The target was replication factor A protein 3 from the fungal family Russulaceae, the small subunit of a complex that binds single-stranded DNA. Its site was a patch of largely hydrophobic strands bordered by loops, and the binder was an antibody Fv.

The target sequence, which may be one domain of the protein: MSNEPVSPRVNAARLKDFIGASHPVRFTGKVLSFSNDETYVLMEASDGGKVKVLLPPPPQPHDVTATFVEVVGTVVDASTIKLLTCIDMGSKLDLAMVNQVIELTFDPEFKGRIF

The starting Fv: VH: QVQLQQSGAEVMKPGASVKISCKGTGYDITFDYTEWVKQRPGHGLERIGEIYPQTGKINYNEKFRGKATFTADKSSKTAYMQLSSLTSEDSAVYYCARHTVFSRPMDYWGQGTSVTVSS VL: DVLMTQTPLSLPVSLGDQASISCRSSQSVVDDNGNIRLEWYLQKPGQSPKLLIYKASKRYSGVPDRFSGSGSGTDFTLKISRVEAEDLGVYYCFQSTQSSPTFGGGTKLEIK

In silico complex, binder last:
Amino acid sequence: MSNEPVSPRVNAARLKDFIGASHPVRFTGKVLSFSNDETYVLMEASDGGKVKVLLPPPPQPHDVTATFVEVVGTVVDASTIKLLTCIDMGSKLDLAMVNQVIELTFDPEFKGRIF
Amino acid sequence: QVQLQQSGAEVMKPGASVKISCKGTGYDITFDYTEWVKQRPGHGLERIGEIYPQTGKINYNEKFRGKATFTADKSSKTAYMQLSSLTSEDSAVYYCARHTVFSRPMDYWGQGTSVTVSS
Amino acid sequence: DVLMTQTPLSLPVSLGDQASISCRSSQSVVDDNGNIRLEWYLQKPGQSPKLLIYKASKRYSGVPDRFSGSGSGTDFTLKISRVEAEDLGVYYCFQSTQSSPTFGGGTKLEIK
Repeated sequence: MSNEPVSPRVNAARLKDFIGASHPVRFTGKVLSFSNDETYVLMEASDGGKVKVLLPPPPQPHDVTATFVEVVGTVVDASTIKLLTCIDMGSKLDLAMVNQVIELTFDPEFKGRIF
Repeated sequence: QVQLQQSGAEVMKPGASVKISCKGTGYDITFDYTEWVKQRPGHGLERIGEIYPQTGKINYNEKFRGKATFTADKSSKTAYMQLSSLTSEDSAVYYCARHTVFSRPMDYWGQGTSVTVSS
Repeated sequence: DVLMTQTPLSLPVSLGDQASISCRSSQSVVDDNGNIRLEWYLQKPGQSPKLLIYKASKRYSGVPDRFSGSGSGTDFTLKISRVEAEDLGVYYCFQSTQSSPTFGGGTKLEIK
């Protein structure tokens, strides 16, 4: 349980840093749409970048019930995450503040001292 | 394989309270919305409300506000519904069901819990 | 609250017949994103309800293609092209708009 790898919080610009990582990332954004074939949901990251979140295959129905979602998933490529789990963040979230916090965790001046 | 397991049947006296449990076999239902549904004998289905355990958000059908109380325990991975001040009108089968963050349809249902209120 | 009215209340059929069940809502069941929030559930005798159709016309996984849903606005229909014995039970429509999801009164599909 507590020995598991840390799941860093990322925005769209940081996804490329985790391609091929064995650990998941945490990604918070706004749900935009489902793909026509319902294989992924398109999301807007905290920095405004667009990210495809790959959904597990059937049997569950796929439709949107939330506005803001935190996704835990593995990075497939610079704009794609494979979903492991998610948390409904409700209808009101300040993505700009979320993005500022994320960028602090990657700032060399603060890395290792706070995070 | 997703299954919802509910607690067993209850025979209760008027004025008492009862607590029904709902637990996902093989997965943690506290990451999903838990819906509660009532079915009296000879009647149709009636939605009671839902809880989202991750945030504690609850939406009641107003008819059941004050009658039903939802809780969830993340450590035991169990959702609960408590019915208070029982009357004969509360005699019914109660179902739990779930839907996910990305999906509103109730795709998995519990087996139902029969509550009988007898005087 | 959105009132969901199903007709008929009881639908006697012979095996192999086509069956048609109506559901009418007192107001639109289209959410803010344009999705039709109408579902159909089947409750077979002695069983829990099971999801058949969502978004008015999409079949849930494992549901036979003899089931079809249609409609828009406030009027919705579930059709069964050839009724089989395993289709018998009570059919409920359900609207799942954001504030007050509600079931219809049910339609019992029964032999003759």

Residues were numbered sequentially along each chain, without an antibody numbering scheme. All structures and binding effects were computed estimates that would need confirming by experiment.

The target's strands supplied Phe34, Val41, Val69 and the stretch from Thr85 to Asp88, while its loops supplied Glu38 and the stretch from Pro59 to Thr65. In the starting model, the third heavy-chain complementarity-determining region (CDR-H3) reached both strands and loops, CDR-H1 and CDR-H2 met target Asp88, and the light chain lay along the loops. Each mutant was built on and compared with the best design so far, called the incumbent.

The first mutant had tyrosine in place of heavy-chain Phe31, in CDR-H1, and alanine in place of heavy-chain Pro105, in CDR-H3. The phenylalanine had grazed target Thr85 and Cys86, and the proline had rested on target Pro61. With these mutations introduced, the predicted verdict for binding was a large improvement, and the mutant became the incumbent. The tyrosine lay against target Thr85 and Ile87, and the alanine kept the Pro61 contact. Better coverage of the strand or a less constrained CDR-H3 could have helped, but neither mutation was tested alone. The gain came even though heavy-chain Ser103 lost a hydrogen bond to the target backbone and light-chain Glu39 approached the similarly charged target Asp63.

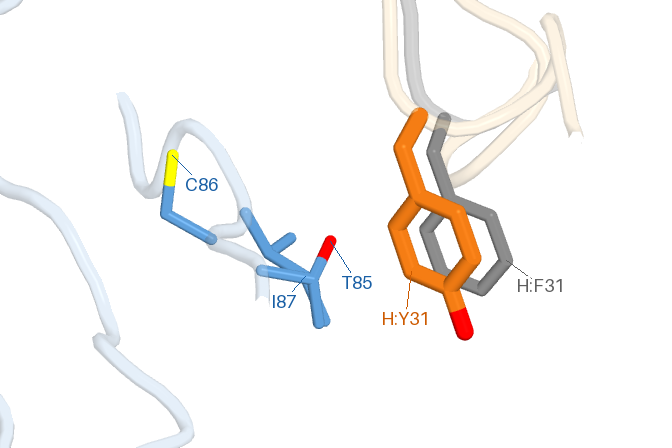
Tyrosine in place of heavy-chain Phe31 near target Thr85, Cys86 and Ile87, with the old side chain gray, the new one orange and target residues blue. Each close-up shows one of several predicted models, with close polar atoms joined by dashes; the discussion ignores those that don't recur across predictions.

The second mutant had proline in place of heavy-chain Thr55, a CDR-H2 residue that had just brushed target Asp88. What this did to predicted binding was reduce it, so the incumbent stayed. The proline made no lasting contact with the target. So little contact was lost that the cost more plausibly came from proline restricting the loop's backbone.

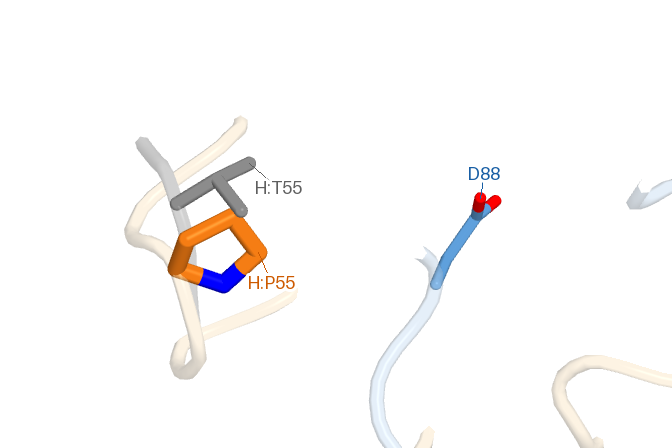
Proline in place of heavy-chain Thr55, with target Asp88.

The third mutant changed CDR-H3, with glutamine in place of heavy-chain Phe102 and glutamate in place of heavy-chain Arg104. The phenylalanine had nestled against target Phe34, Val41 and Cys86, its backbone hydrogen-bonded to that of target Asp63, while the arginine had leaned on target Thr65. This binder was predicted to hold the target far more loosely and was discarded. It had no reliable modelled placement, so new contacts could not be read. Putting a polar amide in a hydrophobic patch and adding negative charge near an aspartate were both plausible causes.

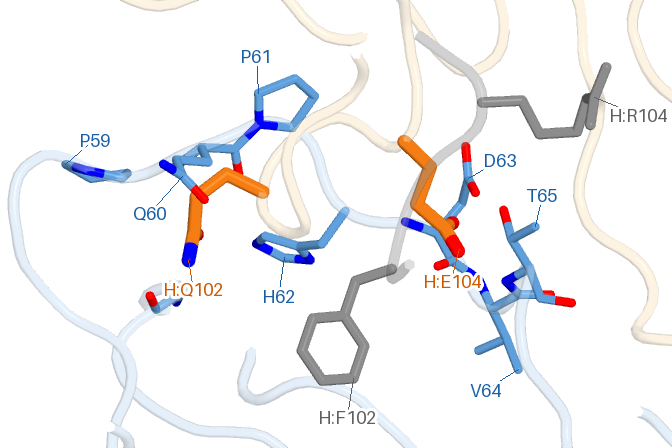
Glutamine in place of heavy-chain Phe102 and glutamate in place of heavy-chain Arg104, overlaid on the earlier pose, with target Glu38 and Pro59 through Thr65.

The fourth mutant had isoleucine in place of light-chain Asn35, in CDR-L1, where the asparagine had only skimmed target Val64. On assessment, it outperformed the incumbent in predicted binding and replaced it. The isoleucine pressed against target Asp63, and heavy-chain Phe102 gained contact with target Val31. The benefit may have come from closer packing at the loop, better seating of that aromatic ring, or both.

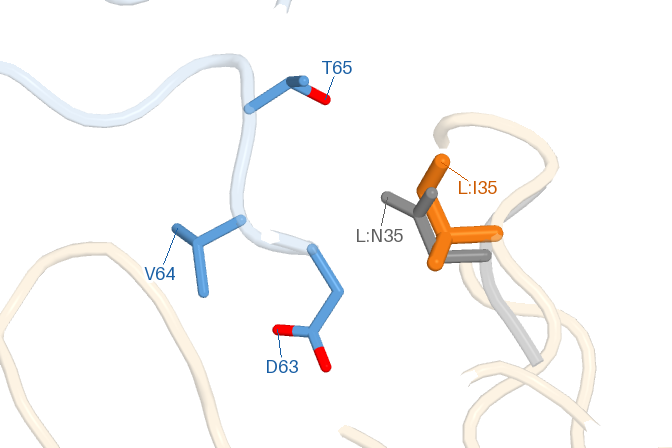
Isoleucine in place of light-chain Asn35, with target Asp63, Val64 and Thr65.

The fifth mutant had tryptophan in place of light-chain Tyr54, a framework residue that had hydrogen-bonded to target Glu38 and lain against target Pro61 and Asp63. The computed verdict for binding was no real change, and the incumbent was kept. The tryptophan covered target Pro61, His62 and Asp63 but lacked the hydrogen bond, and light-chain Lys58 no longer rested on target Glu38. The broader ring's extra contact probably offset those losses.

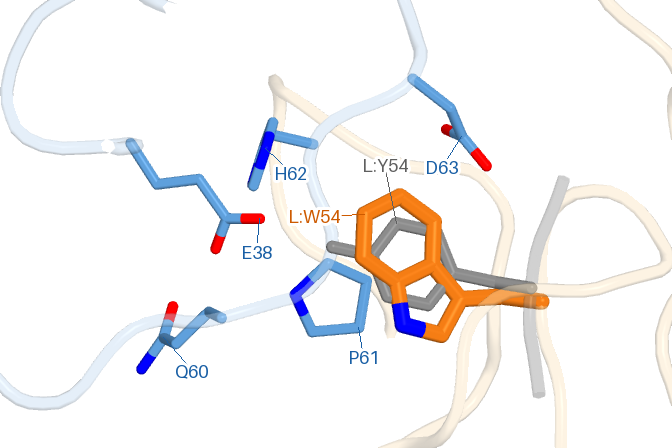
Tryptophan in place of light-chain Tyr54, with target Glu38 and Gln60 through Asp63.

The sixth mutant had aspartate in place of heavy-chain Tyr33, the CDR-H1 residue that had hydrogen-bonded to target Asp88. Its effect on predicted binding was a large reduction, and it was dropped. The model could not place the binder with confidence. The likely reason was that a long, aromatic hydrogen-bond donor had become a short carboxylate, which would repel its former partner.

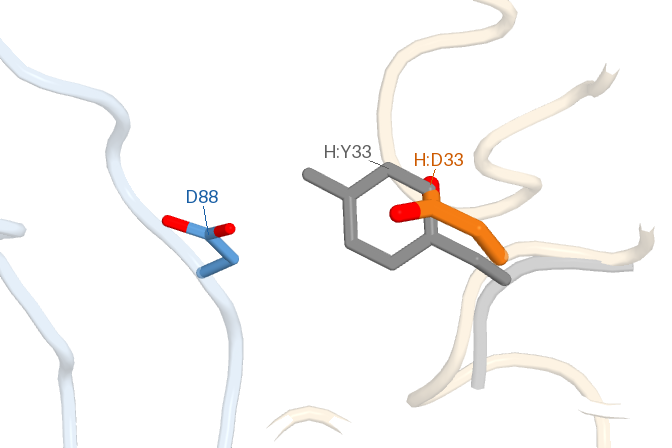
Aspartate in place of heavy-chain Tyr33, overlaid on the earlier pose, with target Asp88.

The seventh mutant combined serine in place of heavy-chain Tyr33, leucine in place of heavy-chain Arg104 and tryptophan in place of light-chain Tyr54. The tyrosines had hydrogen-bonded to target Asp88 and Glu38, respectively, while the arginine had touched target Val64 and bonded through its backbone to target Asp63. The mutant was expected to bind much more weakly than the incumbent and was set aside. No dependable bound arrangement emerged. Since the tryptophan alone had been neutral, suspicion fell on the heavy-chain mutations: serine was probably too short to reach target Asp88, and leucine removed a positive charge beside an acidic loop.

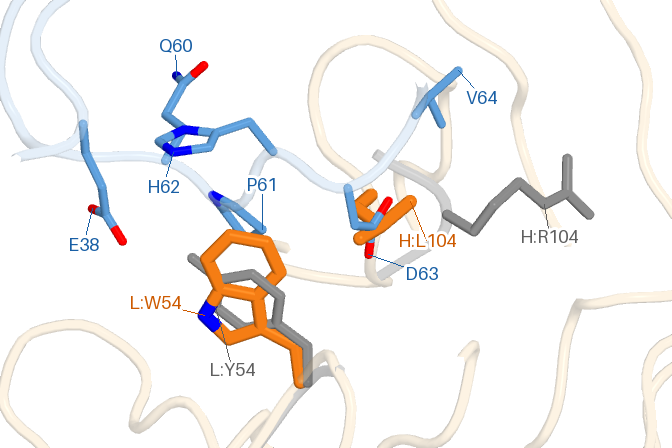
Tryptophan in place of light-chain Tyr54 and leucine in place of heavy-chain Arg104, overlaid on the earlier pose, with target Glu38 and Gln60 through Val64.

The eighth mutant had proline in place of light-chain Ser61, in CDR-L2, which had made glancing contact with target Pro59. In predicted binding it performed like the incumbent and was not adopted. The new ring settled on target Pro59, while light-chain Lys58 lost its packing against target Glu38. This looked like an even trade at the edge of the site.

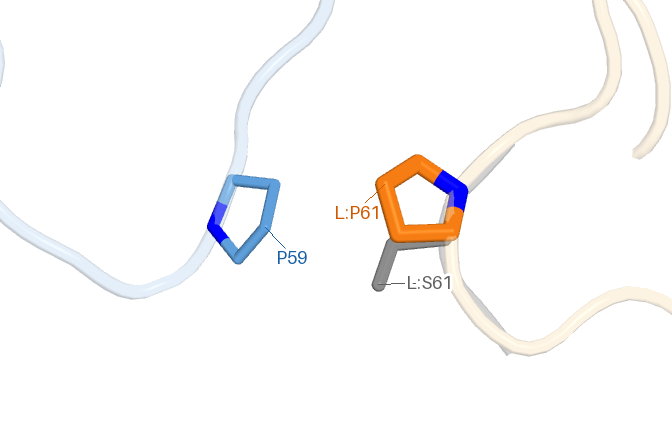
Proline in place of light-chain Ser61, with target Pro59.

The ninth mutant had isoleucine in place of both heavy-chain Tyr31 and heavy-chain Ala105, with asparagine in place of light-chain Ile35. The old residues had contacted target Ile87, Pro61 and Asp63, respectively. With these changes, the predicted verdict for binding was severe impairment, and the incumbent stood. The binder shifted on the target, bringing heavy-chain Ile31 against target Thr85 and light-chain Asn35 against target Thr65, while heavy-chain Ile105 stayed on target Pro61. Heavy-chain Phe102 lost its contact with target Cys86 and exchanged backbone hydrogen bonds to target Asp63 and Val64 for bonding to Thr65. New hydrogen bonds from CDR-H2 apparently could not make up for the disturbance to CDR-H3, though no single mutation could be blamed.

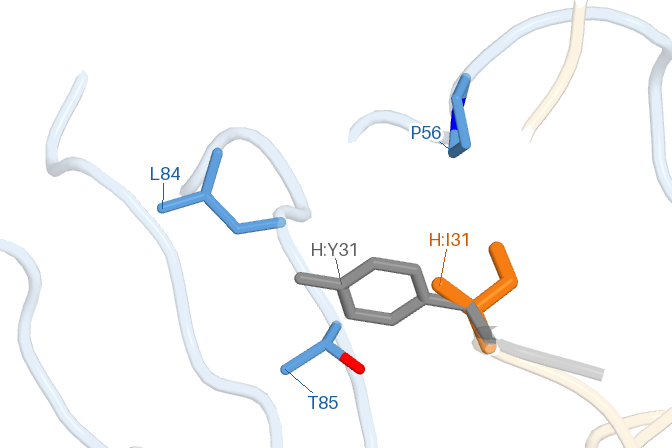
Isoleucine in place of heavy-chain Tyr31, with the old binder overlaid on the new pose and target Pro56, Leu84 and Thr85 drawn.

The tenth mutant had threonine in place of heavy-chain Tyr108, asparagine in place of light-chain Ile35 and tryptophan in place of light-chain Tyr54. The heavy-chain tyrosine, in CDR-H3, had made no stable target contact. The isoleucine had touched target Asp63, and the light-chain tyrosine had engaged target Glu38, Pro61 and Asp63. What the combination did to predicted binding was improve it, and all three mutations were carried forward. The asparagine lay against target Asp63 and hydrogen-bonded to its backbone and to target Thr65, the tryptophan covered target Pro61 and His62, and the threonine found no steady partner on the target. The new hydrogen bonds may have helped, but contacts did not fully explain the gain: tested singly, tryptophan had been neutral and asparagine inferior to isoleucine. An indirect effect of the threonine, or cooperation among the mutations, remained possible.

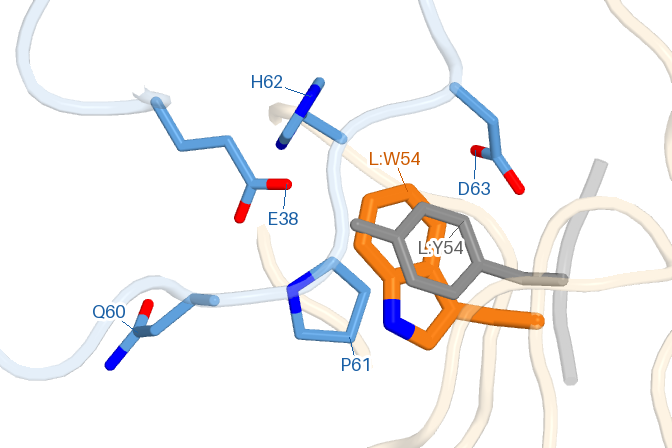
Tryptophan in place of light-chain Tyr54, beside target Glu38, Gln60, Pro61, His62 and Asp63.

The eleventh mutant had threonine in place of heavy-chain Arg104, asparagine in place of light-chain Trp54 and valine in place of light-chain Lys58, in CDR-L2. The arginine had engaged target Asp63 and Val64, the tryptophan had covered target Pro61 and His62, and the lysine had formed a salt bridge with target Glu38. This version was modelled as binding far more loosely and was rejected. The threonine kept the backbone hydrogen bond to target Asp63 but lost Val64, the asparagine scarcely reached the loop, and the valine had no persistent target contact. Losing both packing and positive charge against an acidic surface probably explained the decline.

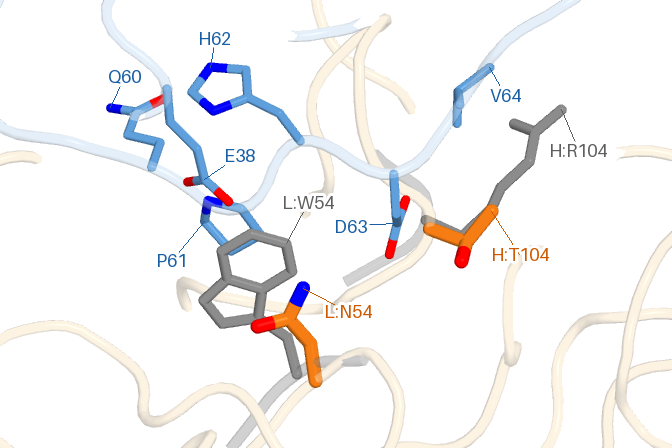
Asparagine in place of light-chain Trp54 and threonine in place of heavy-chain Arg104, with target Glu38 and Gln60 through Val64.

The twelfth mutant had isoleucine in place of heavy-chain Val101, lysine in place of heavy-chain Arg104 and tyrosine in place of light-chain Trp54. The valine, in CDR-H3, had sat against target Cys86 and Asp88, and the other two had together spanned target Pro61 through Val64. When assessed, it underperformed the incumbent in computed binding and was not kept. The isoleucine added contacts with target Val69 and Ile87, the tyrosine hydrogen-bonded to target Glu38, and light-chain Arg37 gained a salt bridge to target Asp63. However, the lysine missed target Val64, and light-chain Asn35 lost its packing against target Asp63. With gains alongside losses, the contacts offered no clear explanation.

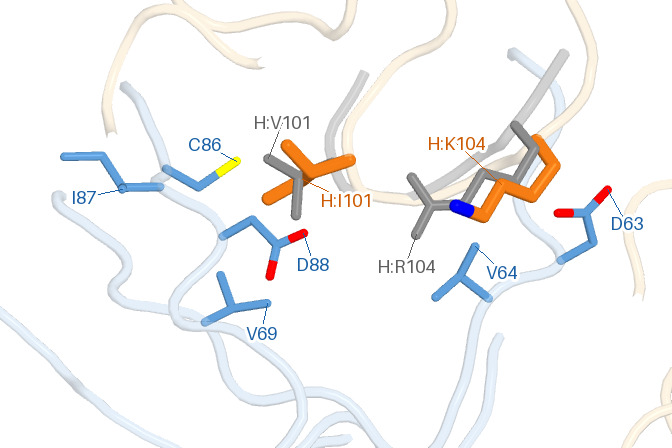
Isoleucine in place of heavy-chain Val101 and lysine in place of heavy-chain Arg104, with target Asp63, Val64, Val69 and Cys86 through Asp88.

The thirteenth mutant had serine in place of heavy-chain Arg104 and aspartate in place of light-chain Asn35. Both old residues had hydrogen-bonded to target Asp63, with the arginine also touching target Val64 and the asparagine bonding to target Thr65. The predicted verdict was a large loss of binding, leaving the incumbent unchanged. The modelled complex was too uncertain to interpret. Both mutations made the binder more negative near target Asp63, and aspartate lacked asparagine's donor group, so repulsion and lost hydrogen bonding were likely contributors.

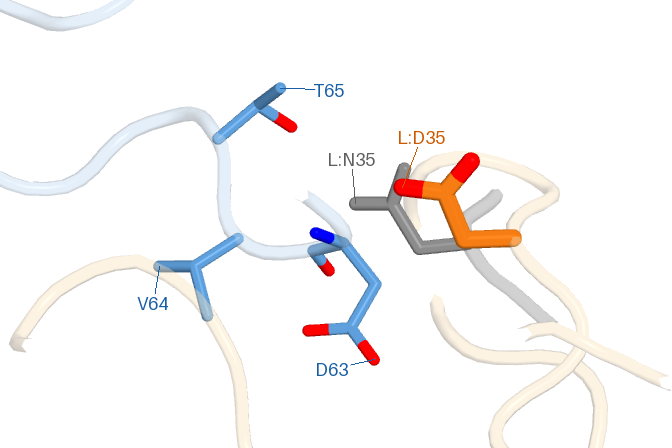
Aspartate in place of light-chain Asn35, overlaid on the earlier pose, with target Asp63, Val64 and Thr65.

The fourteenth mutant had serine in place of heavy-chain Thr55, which had lightly touched target Asp88. What it did to predicted binding was essentially nothing, and threonine was retained. The serine made no sustained target contact. Together with the earlier proline result, this suggested that backbone freedom or a small hydroxyl side chain mattered more here than touching the target.

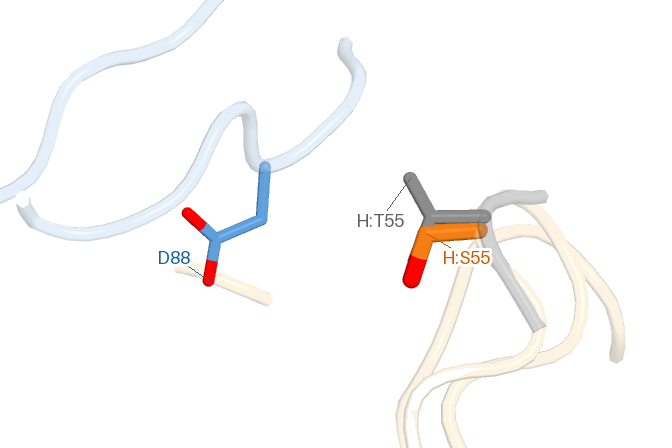
Serine in place of heavy-chain Thr55, with target Asp88.

The best design overall was the tenth mutant, predicted to bind far better than the starting Fv and modelled with a confident interface. It carried tyrosine in place of heavy-chain Phe31, alanine in place of heavy-chain Pro105, threonine in place of heavy-chain Tyr108 and tryptophan in place of light-chain Tyr54.

Its sequence: VH: QVQLQQSGAEVMKPGASVKISCKGTGYDITYDYTEWVKQRPGHGLERIGEIYPQTGKINYNEKFRGKATFTADKSSKTAYMQLSSLTSEDSAVYYCARHTVFSRAMDTWGQGTSVTVSS VL: DVLMTQTPLSLPVSLGDQASISCRSSQSVVDDNGNIRLEWYLQKPGQSPKLLIWKASKRYSGVPDRFSGSGSGTDFTLKISRVEAEDLGVYYCFQSTQSSPTFGGGTKLEIK

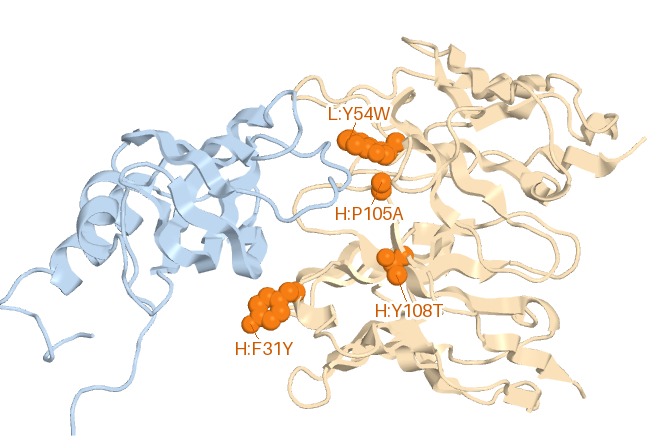
The whole final complex, with the target pale blue, the binder pale orange and side chains that differ from the start as orange spheres.

On the target's strands, the predictions favored an aromatic ring at heavy-chain position 102, against target Val31, Phe34, Val41 and Cys86, with its backbone bonded to target Asp63 and Val64 and a compact valine beside it at position 101. They favored heavy-chain Tyr33 as a hydrogen-bond donor to target Asp88, and the best design covered neighbouring target Ile87 with heavy-chain Tyr31 and Tyr52. Along the target's loops, they favored arginine at heavy-chain position 104, a small residue at heavy-chain 105, tyrosine or tryptophan at light-chain 54 over target Pro61, and light-chain Lys58 opposite target Glu38. Light-chain position 35 suited isoleucine or asparagine, depending on the accompanying residues. Many of these preferences rested on combined mutations or modelled contacts alone. The predictions argued against proline at heavy-chain position 55, against swapping interface aromatics for smaller polar residues, and especially against adding negative charge near target Asp63 or Asp88.